Nanobody variants against a Flavobacteriales acid protease

The target was an acid protease from Flavobacteriales, possibly a single domain of it: MKKKKKKISLEITSSKHLVCVLKLNNKDAVFLVDTGASNSCFDVLKKDKYDLQSKGVKMELTSAAEKKLGAISSDNCKLIFNPQKVIDITLMLIDMSTINGALREQKEKEIDGILGSDILNEIKAKIDYENLSIYFT

The starting nanobody, numbered sequentially rather than by an antibody scheme, was: EVQLVESGGGLVQAGGSLRLSCAASGSTDGFRHMRWYRQAPGKQRELVASIVGEDLTFYVDSVKGRFTISRDNAENTLYLQMNSLKPEDTAVYYCWDLDGTDDDDDYWGQGTQVTVSS

Here is the predicted structure of the unmutated complex.
Amino acid sequence: MKKKKKKISLEITSSKHLVCVLKLNNKDAVFLVDTGASNSCFDVLKKDKYDLQSKGVKMELTSAAEKKLGAISSDNCKLIFNPQKVIDITLMLIDMSTINGALREQKEKEIDGILGSDILNEIKAKIDYENLSIYFT
Amino acid sequence: EVQLVESGGGLVQAGGSLRLSCAASGSTDGFRHMRWYRQAPGKQRELVASIVGEDLTFYVDSVKGRFTISRDNAENTLYLQMNSLKPEDTAVYYCWDLDGTDDDDDYWGQGTQVTVSS
Repeated sequence: MKKKKKKISLEITSSKHLVCVLKLNNKDAVFLVDTGASNSCFDVLKKDKYDLQSKGVKMELTSAAEKKLGAISSDNCKLIFNPQKVIDITLMLIDMSTINGALREQKEKEIDGILGSDILNEIKAKIDYENLSIYFT
Repeated sequence: EVQLVESGGGLVQAGGSLRLSCAASGSTDGFRHMRWYRQAPGKQRELVASIVGEDLTFYVDSVKGRFTISRDNAENTLYLQMNSLKPEDTAVYYCWDLDGTDDDDDYWGQGTQVTVSS
């Protein structure tokens, strides 16, 4: 009986950003992997595509560039790493149009969300640049 | 038991094109992650391109705009279309499949030689 590894593919962009692809509510989504982000985020403009609820708590987030971003929490999002690892999470919905605009200008793939420390810690993530993988437990 | 069979390599002049194929077994559950690697003589094997999920693709800078990774899910076949080939692209090309890995082993095919003459 073949045992699947507890890992997902990690991609490194030409700008040296880390991205991975996970299923959010059974649809593929591209996440920027950011250990410096305390909260995982998702593009508010894509909430209908991914069937995300937007009835959560309003808040302001401060980015590393000191921008304040309005956010609304979305609970009960189903994040799927592989068929054997599925977690229910809360994502902060933010407007990612500026980030994605900059990526388009650099001819890089747009991102749908940010996978932050809240989720990375929950899955006990190991980020492996040599093998281009994120391992989880 | 994972089998990876690369084909389509050959000798081509600089500026030419080749299309590589890889017959592979794998999952149909939408968690399919496949890559092309290459290894030139005396160098370490390096990533060339990845295809992840349904059809999300990633490329290293040295091949971006020249190479296209694609996959035929019905035939379980991975492709690499290589255009505007340069002598620096000379290497043995290998396909890689996440479904063929475990903690201690990656499964590699025999590879296909690509030689680009100047």

All structures and binding outcomes here were computed, and none was measured.

The first variant carried H33F and D102E, and its predicted binding was far inferior to that of the starting template. His33 in CDR1 had rested against target Ser9, while Asp102 in CDR3 had only grazed target Lys5. The variant could not be placed reliably. Phenylalanine cannot hydrogen-bond as histidine can, which may matter beside a serine, but the replacements were not separated.

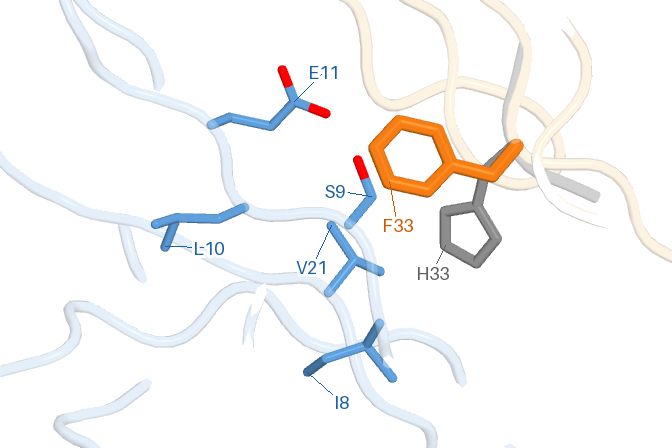
H33F laid onto the earlier pose near target Ser9, Glu11 and Val21, with the old side chain gray, the new one orange and target residues blue. These views use one predicted model apiece and draw its polar contacts as dashes; the text counts only contacts that most of the models share.

Taken together, G100W and D104N appeared to favor binding in the model. Neither CDR3 position had made steady contact before. The pose shifted, and Trp100 settled against target Lys23, Ile80, Phe81, Asn82 and Pro83, hydrogen-bonding to the Phe81 backbone. It largely took over this patch from binder Phe31, and a broad indole suits such a partly nonpolar surface. Asn104 lay against target Lys6 and bonded to the Lys7 backbone, while binder Arg32 gained a salt bridge to target Asp28. This variant became the template.

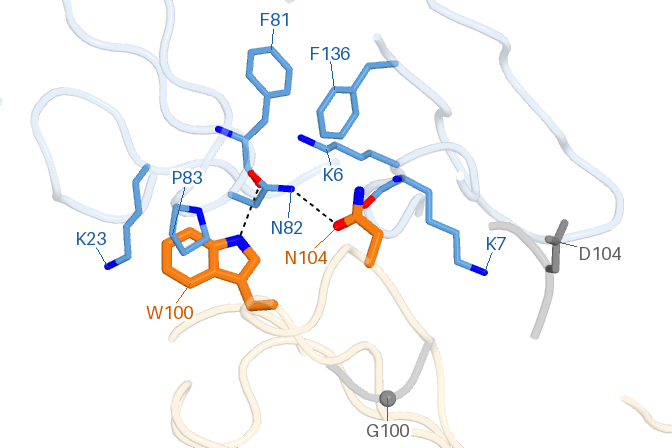
G100W and D104N, with the old binder laid onto the new pose, near target Lys6, Lys7, Lys23, Phe81 and Pro83.

The expected effect of R35S with L56Y on affinity was strongly detrimental. Arg35 in CDR1 had formed a salt bridge with target Glu11 and hydrogen bonds to Ser9 and the backbones of Leu10 and Leu132. Leu56 in CDR2 had touched target Val30 and Lys109. No dependable pose emerged. Serine is probably too short to replace the arginine's network, though the bulkier tyrosine may also have interfered.

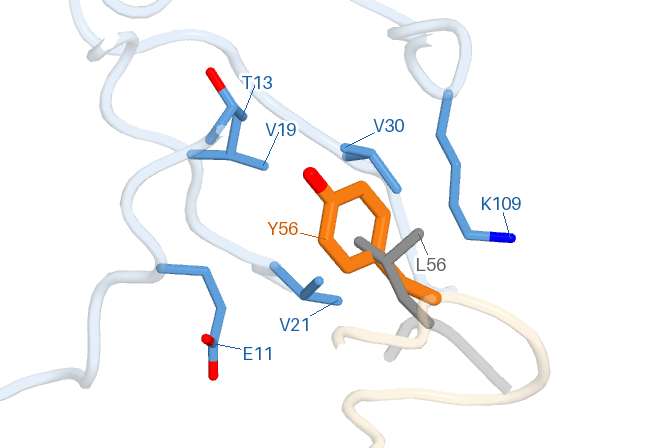
L56Y near target Val19, Val21, Val30 and Lys109.

With L56I, L98R and T101S, the binder was predicted to be superior to the template. Leu98 in CDR3 had simply lain along target Lys7, Ile8 and Ser9. Arg98 hydrogen-bonded to target Ser9, Ser133 and the Ile8 backbone, which plausibly outweighed its closeness to the like-charged Lys7. Ile56 kept target Val30 and exchanged Lys109 for Val21 and Asp28, while position 101 stayed marginal near target Pro83. Binder Thr57 and Phe58 picked up target Lys109, and Arg35 let go of target Ser9 and Leu132. No single replacement could be credited, and all three entered the template.

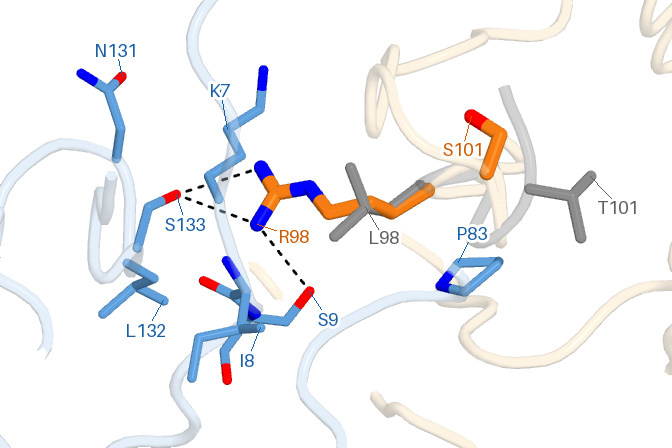
L98R and T101S near target Lys7, Ile8, Ser9, Pro83 and Ser133.

As a pair, G30N and D106E appeared to disfavor modelled binding. Position 30 in CDR1 had no steady contact either way, and lengthening Asp106 in CDR3 ended its faint touch on target Lys7. Binder Arg98 lost its bond to the target Ile8 backbone, and the backbone of binder Asp102 lost its bond to target Asn82, suggesting an indirect disturbance of CDR3.

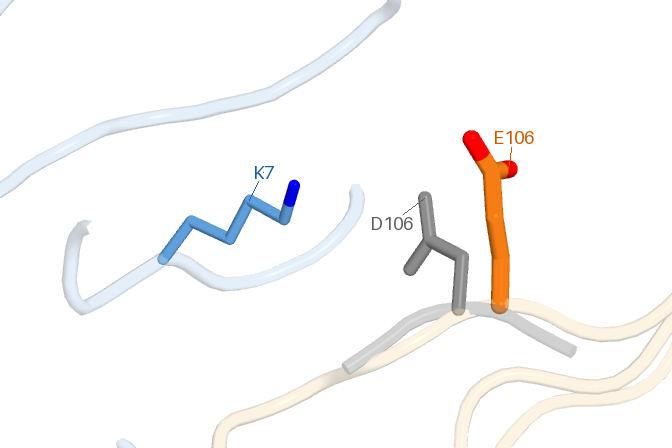
D106E beside target Lys7.

For G30N with M34A, the predicted effect on affinity was detrimental. Neither CDR1 position held the target before or after, so direct contacts did not explain the result. The bond from binder Asp102 to target Asn82 again disappeared. Losing glycine's flexibility or methionine's bulk, usually buried in a nanobody, may have altered the loop.

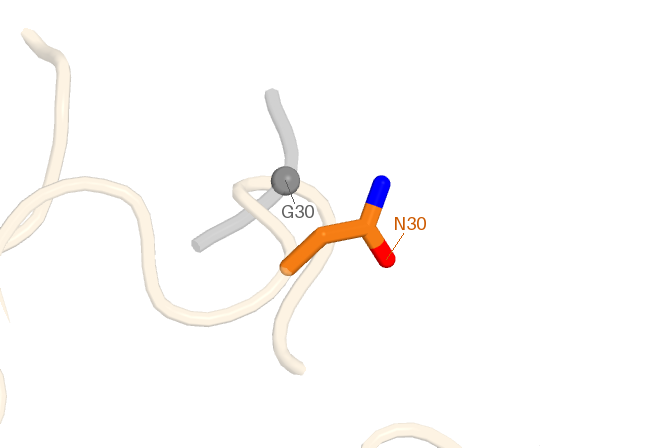
G30N, with the old binder laid onto the new pose and no target residue near enough to draw.

S50H and D103Q left the binder far inferior to the template in predicted binding. Ser50 in CDR2 had hydrogen-bonded to target Glu11, and Asp103 in CDR3 had formed a salt bridge with target Lys4. The variant had no trustworthy placement. Histidine may have crowded the serine's site, and neutral glutamine could not retain the charge pairing.

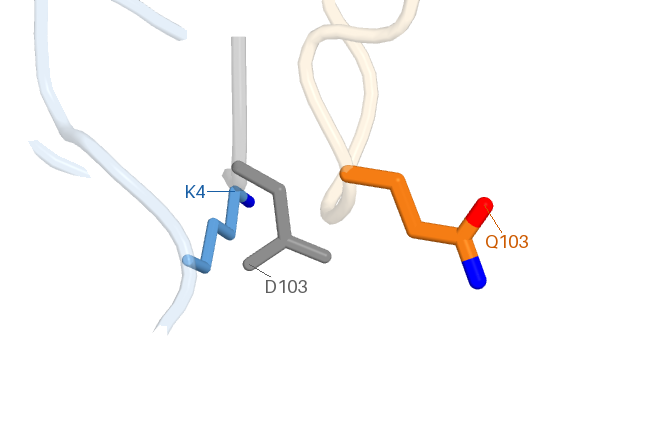
D103Q beside target Lys4.

In combination, R32W, S50D and D106Y appeared to disfavor binding strongly in the computation. Arg32 in CDR1 had lain against target Lys23 and paired with Asp28, Ser50 had bonded to target Glu11, and Asp106 had been peripheral. The pose became uncertain. Tryptophan offers Asp28 no positive charge, and aspartate would be expected to repel Glu11, so either could have contributed.

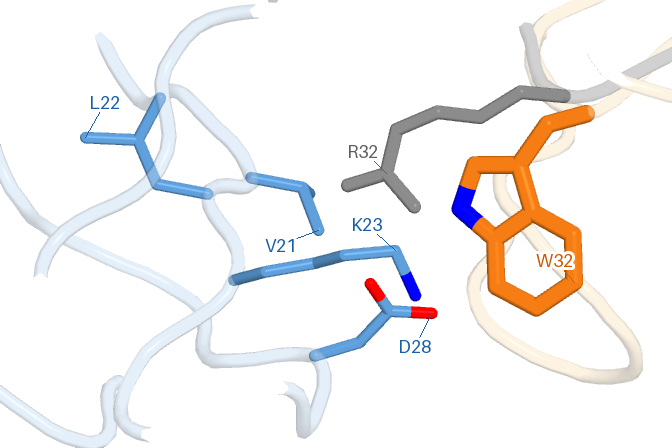
R32W laid onto the earlier pose near target Val21, Lys23 and Asp28.

The modelled effect of R35S, F58L and R98S on affinity was severely detrimental. Arg35 had held target Glu11 and the Leu10 backbone, Phe58 in CDR2 had covered target Glu11, Val19, Val21 and Lys109, and Arg98 had bonded to target Ile8, Ser9 and Ser133. No reliable complex was obtained. Shortening all three probably removed too much of the interface, although their shares were unknown.

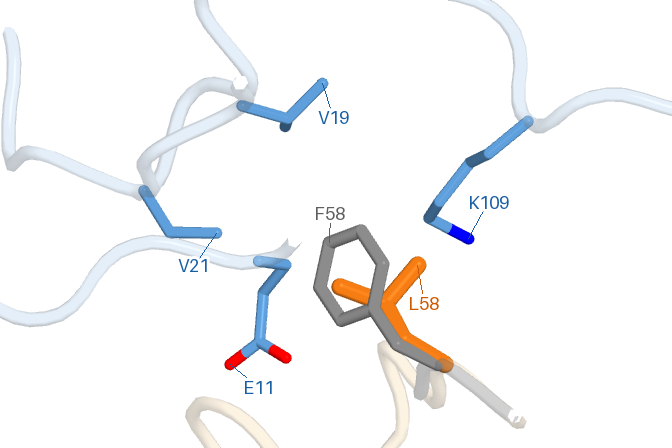
F58L laid onto the earlier pose near target Glu11, Val19, Val21 and Lys109.

R32Y with M34A made the binder inferior to the template in expected binding. Tyr32 still lay against target Lys23, but reached Asp28 through a hydrogen bond in place of the salt bridge. Position 34 remained out of contact. Losing the charge pair may have cost more than was gained by easing repulsion from Lys23, though M34A could also have been responsible.

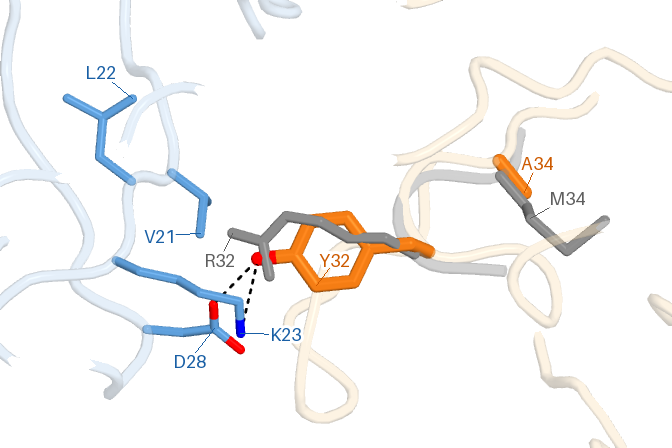
R32Y and M34A, with target Val21, Lys23 and Asp28.

Together, R32Y and D106E appeared to disfavor predicted binding by a wide margin. Tyr32 touched target Lys23 and Asp28, again without the salt bridge, and Glu106 fell away from target Lys7. Backbone-mediated bonds from binder Thr57, Arg98 and Asp102 to target Lys109, Ile8 and Asn82, respectively, were lost. A new salt bridge from framework Lys64 to target Glu108 apparently did not compensate.

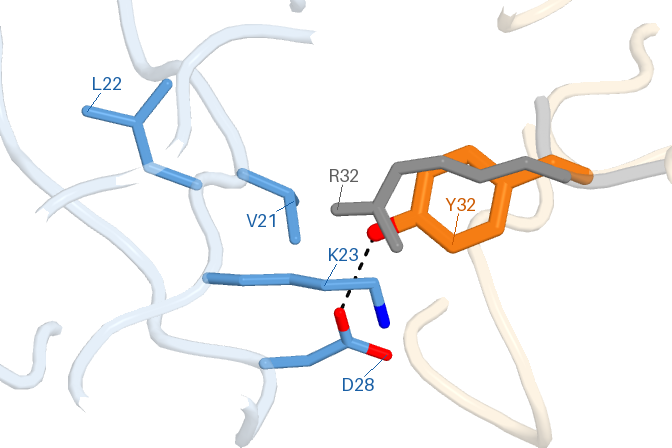
R32Y near target Leu22, Lys23 and Asp28.

The computed effect of R32Y with D105E on affinity was detrimental. Tyr32 once more hydrogen-bonded to target Asp28. Asp105 in CDR3 had formed a salt bridge with target Lys4, whereas Glu105 made no steady contact despite having the same charge. This suggested that side-chain length mattered there, although the tyrosine's share of the decline was unresolved.

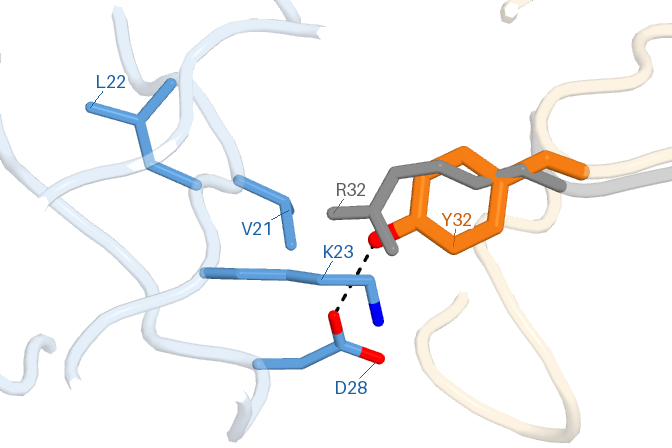
R32Y with target Val21, Lys23 and Asp28.

With V52A and D102S, predicted binding was inferior to the template's. Ala52 in CDR2 still met target Val21, but offered less nonpolar surface than valine. Ser102 only brushed target Gln84, where Asp102 had packed, and lost the backbone bond to target Asn82. Both replacements plausibly loosened the fit.

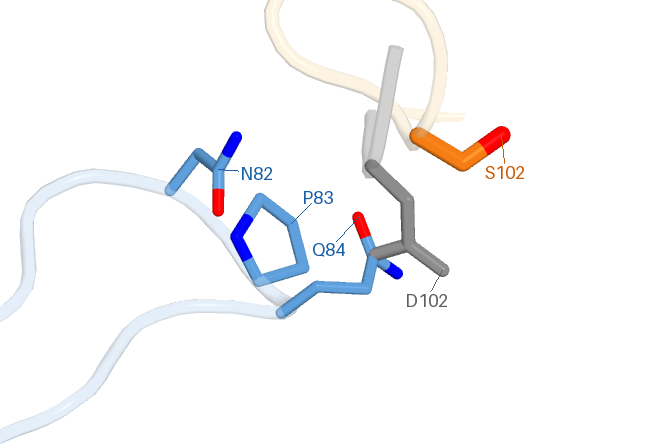
D102S near target Asn82, Pro83 and Gln84.

Jointly, F58Y and D103V appeared to disfavor binding heavily in the model. Phe58 had covered the patch around target Val19 and Val21, and Asp103 had paired with target Lys4. The variant could not be positioned with confidence. The added hydroxyl may have fitted poorly there, and valine could not form the salt bridge.

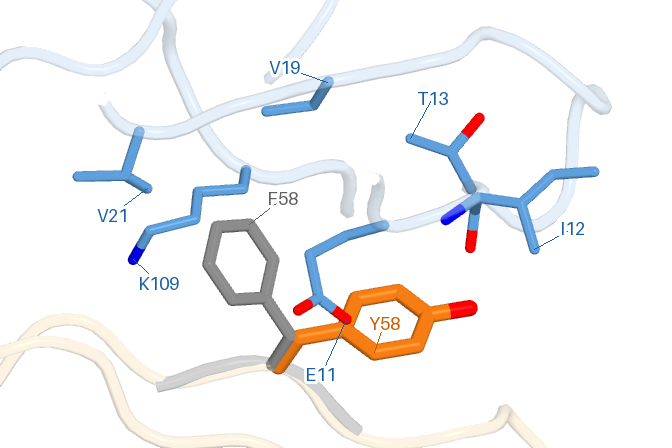
F58Y laid onto the earlier pose near target Glu11, Val19, Val21 and Lys109.

The predicted effect of F58L with D102E on affinity was strongly detrimental. Leu58 retained target Glu11 but lost Val19, Val21 and Lys109, suggesting that it could not span the patch as the ring had. Glu102 kept target Gln84 but lost the backbone bond to Asn82, and binder Thr57 lost its bond to target Lys109.

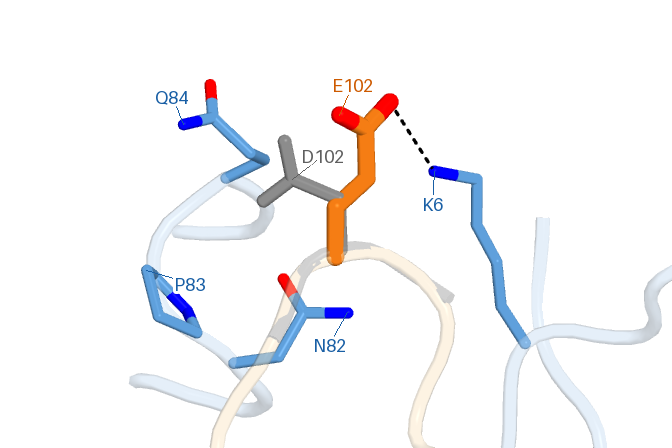
D102E near target Lys6, Asn82, Pro83 and Gln84.

The best design therefore carried L56I, L98R, G100W, T101S and D104N. It had a confidently modelled interface and was predicted to bind far better than the starting nanobody: EVQLVESGGGLVQAGGSLRLSCAASGSTDGFRHMRWYRQAPGKQRELVASIVGEDITFYVDSVKGRFTISRDNAENTLYLQMNSLKPEDTAVYYCWDRDWSDDNDDYWGQGTQVTVSS

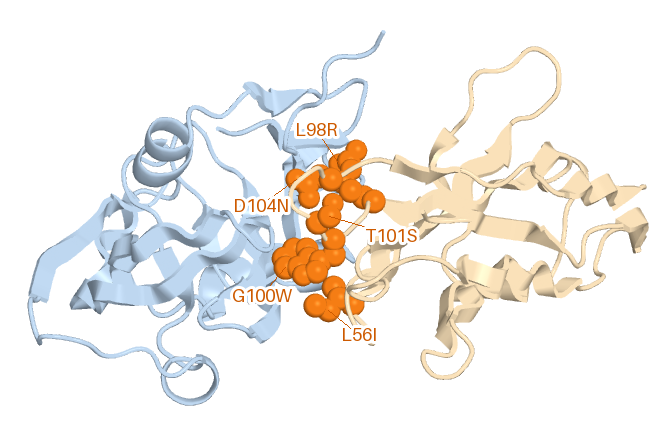
The whole final complex, with the target pale blue, the binder pale orange and the side chains that differ from the start as orange spheres.

Because replacements always came in groups, preferences at single positions remained inferences. The predictions favored nonpolar cover on two target patches: Trp100 over Lys23 and Ile80 to Pro83, and Val52, Ile56 and Phe58 across Val19, Val21 and Val30. Between them, they favored polar side chains, with His33, Arg35 and a small Ser50 around target Glu11, and Arg98 reaching target Ser9 and Ser133. At the edges, they favored Arg32 opposite target Asp28, Asp102 and Asn104 beside target Asn82, and short acidic Asp103 and Asp105 facing target Lys4.

The changes to avoid, on these predictions, were removing those charge pairs, placing bulk or negative charge at position 50, replacing His33 or Phe58, and shrinking Val52. Variants that lengthened CDR3 aspartates to glutamate, or altered Gly30 or Met34, were also consistently disfavored, even where the original residue made little or no contact.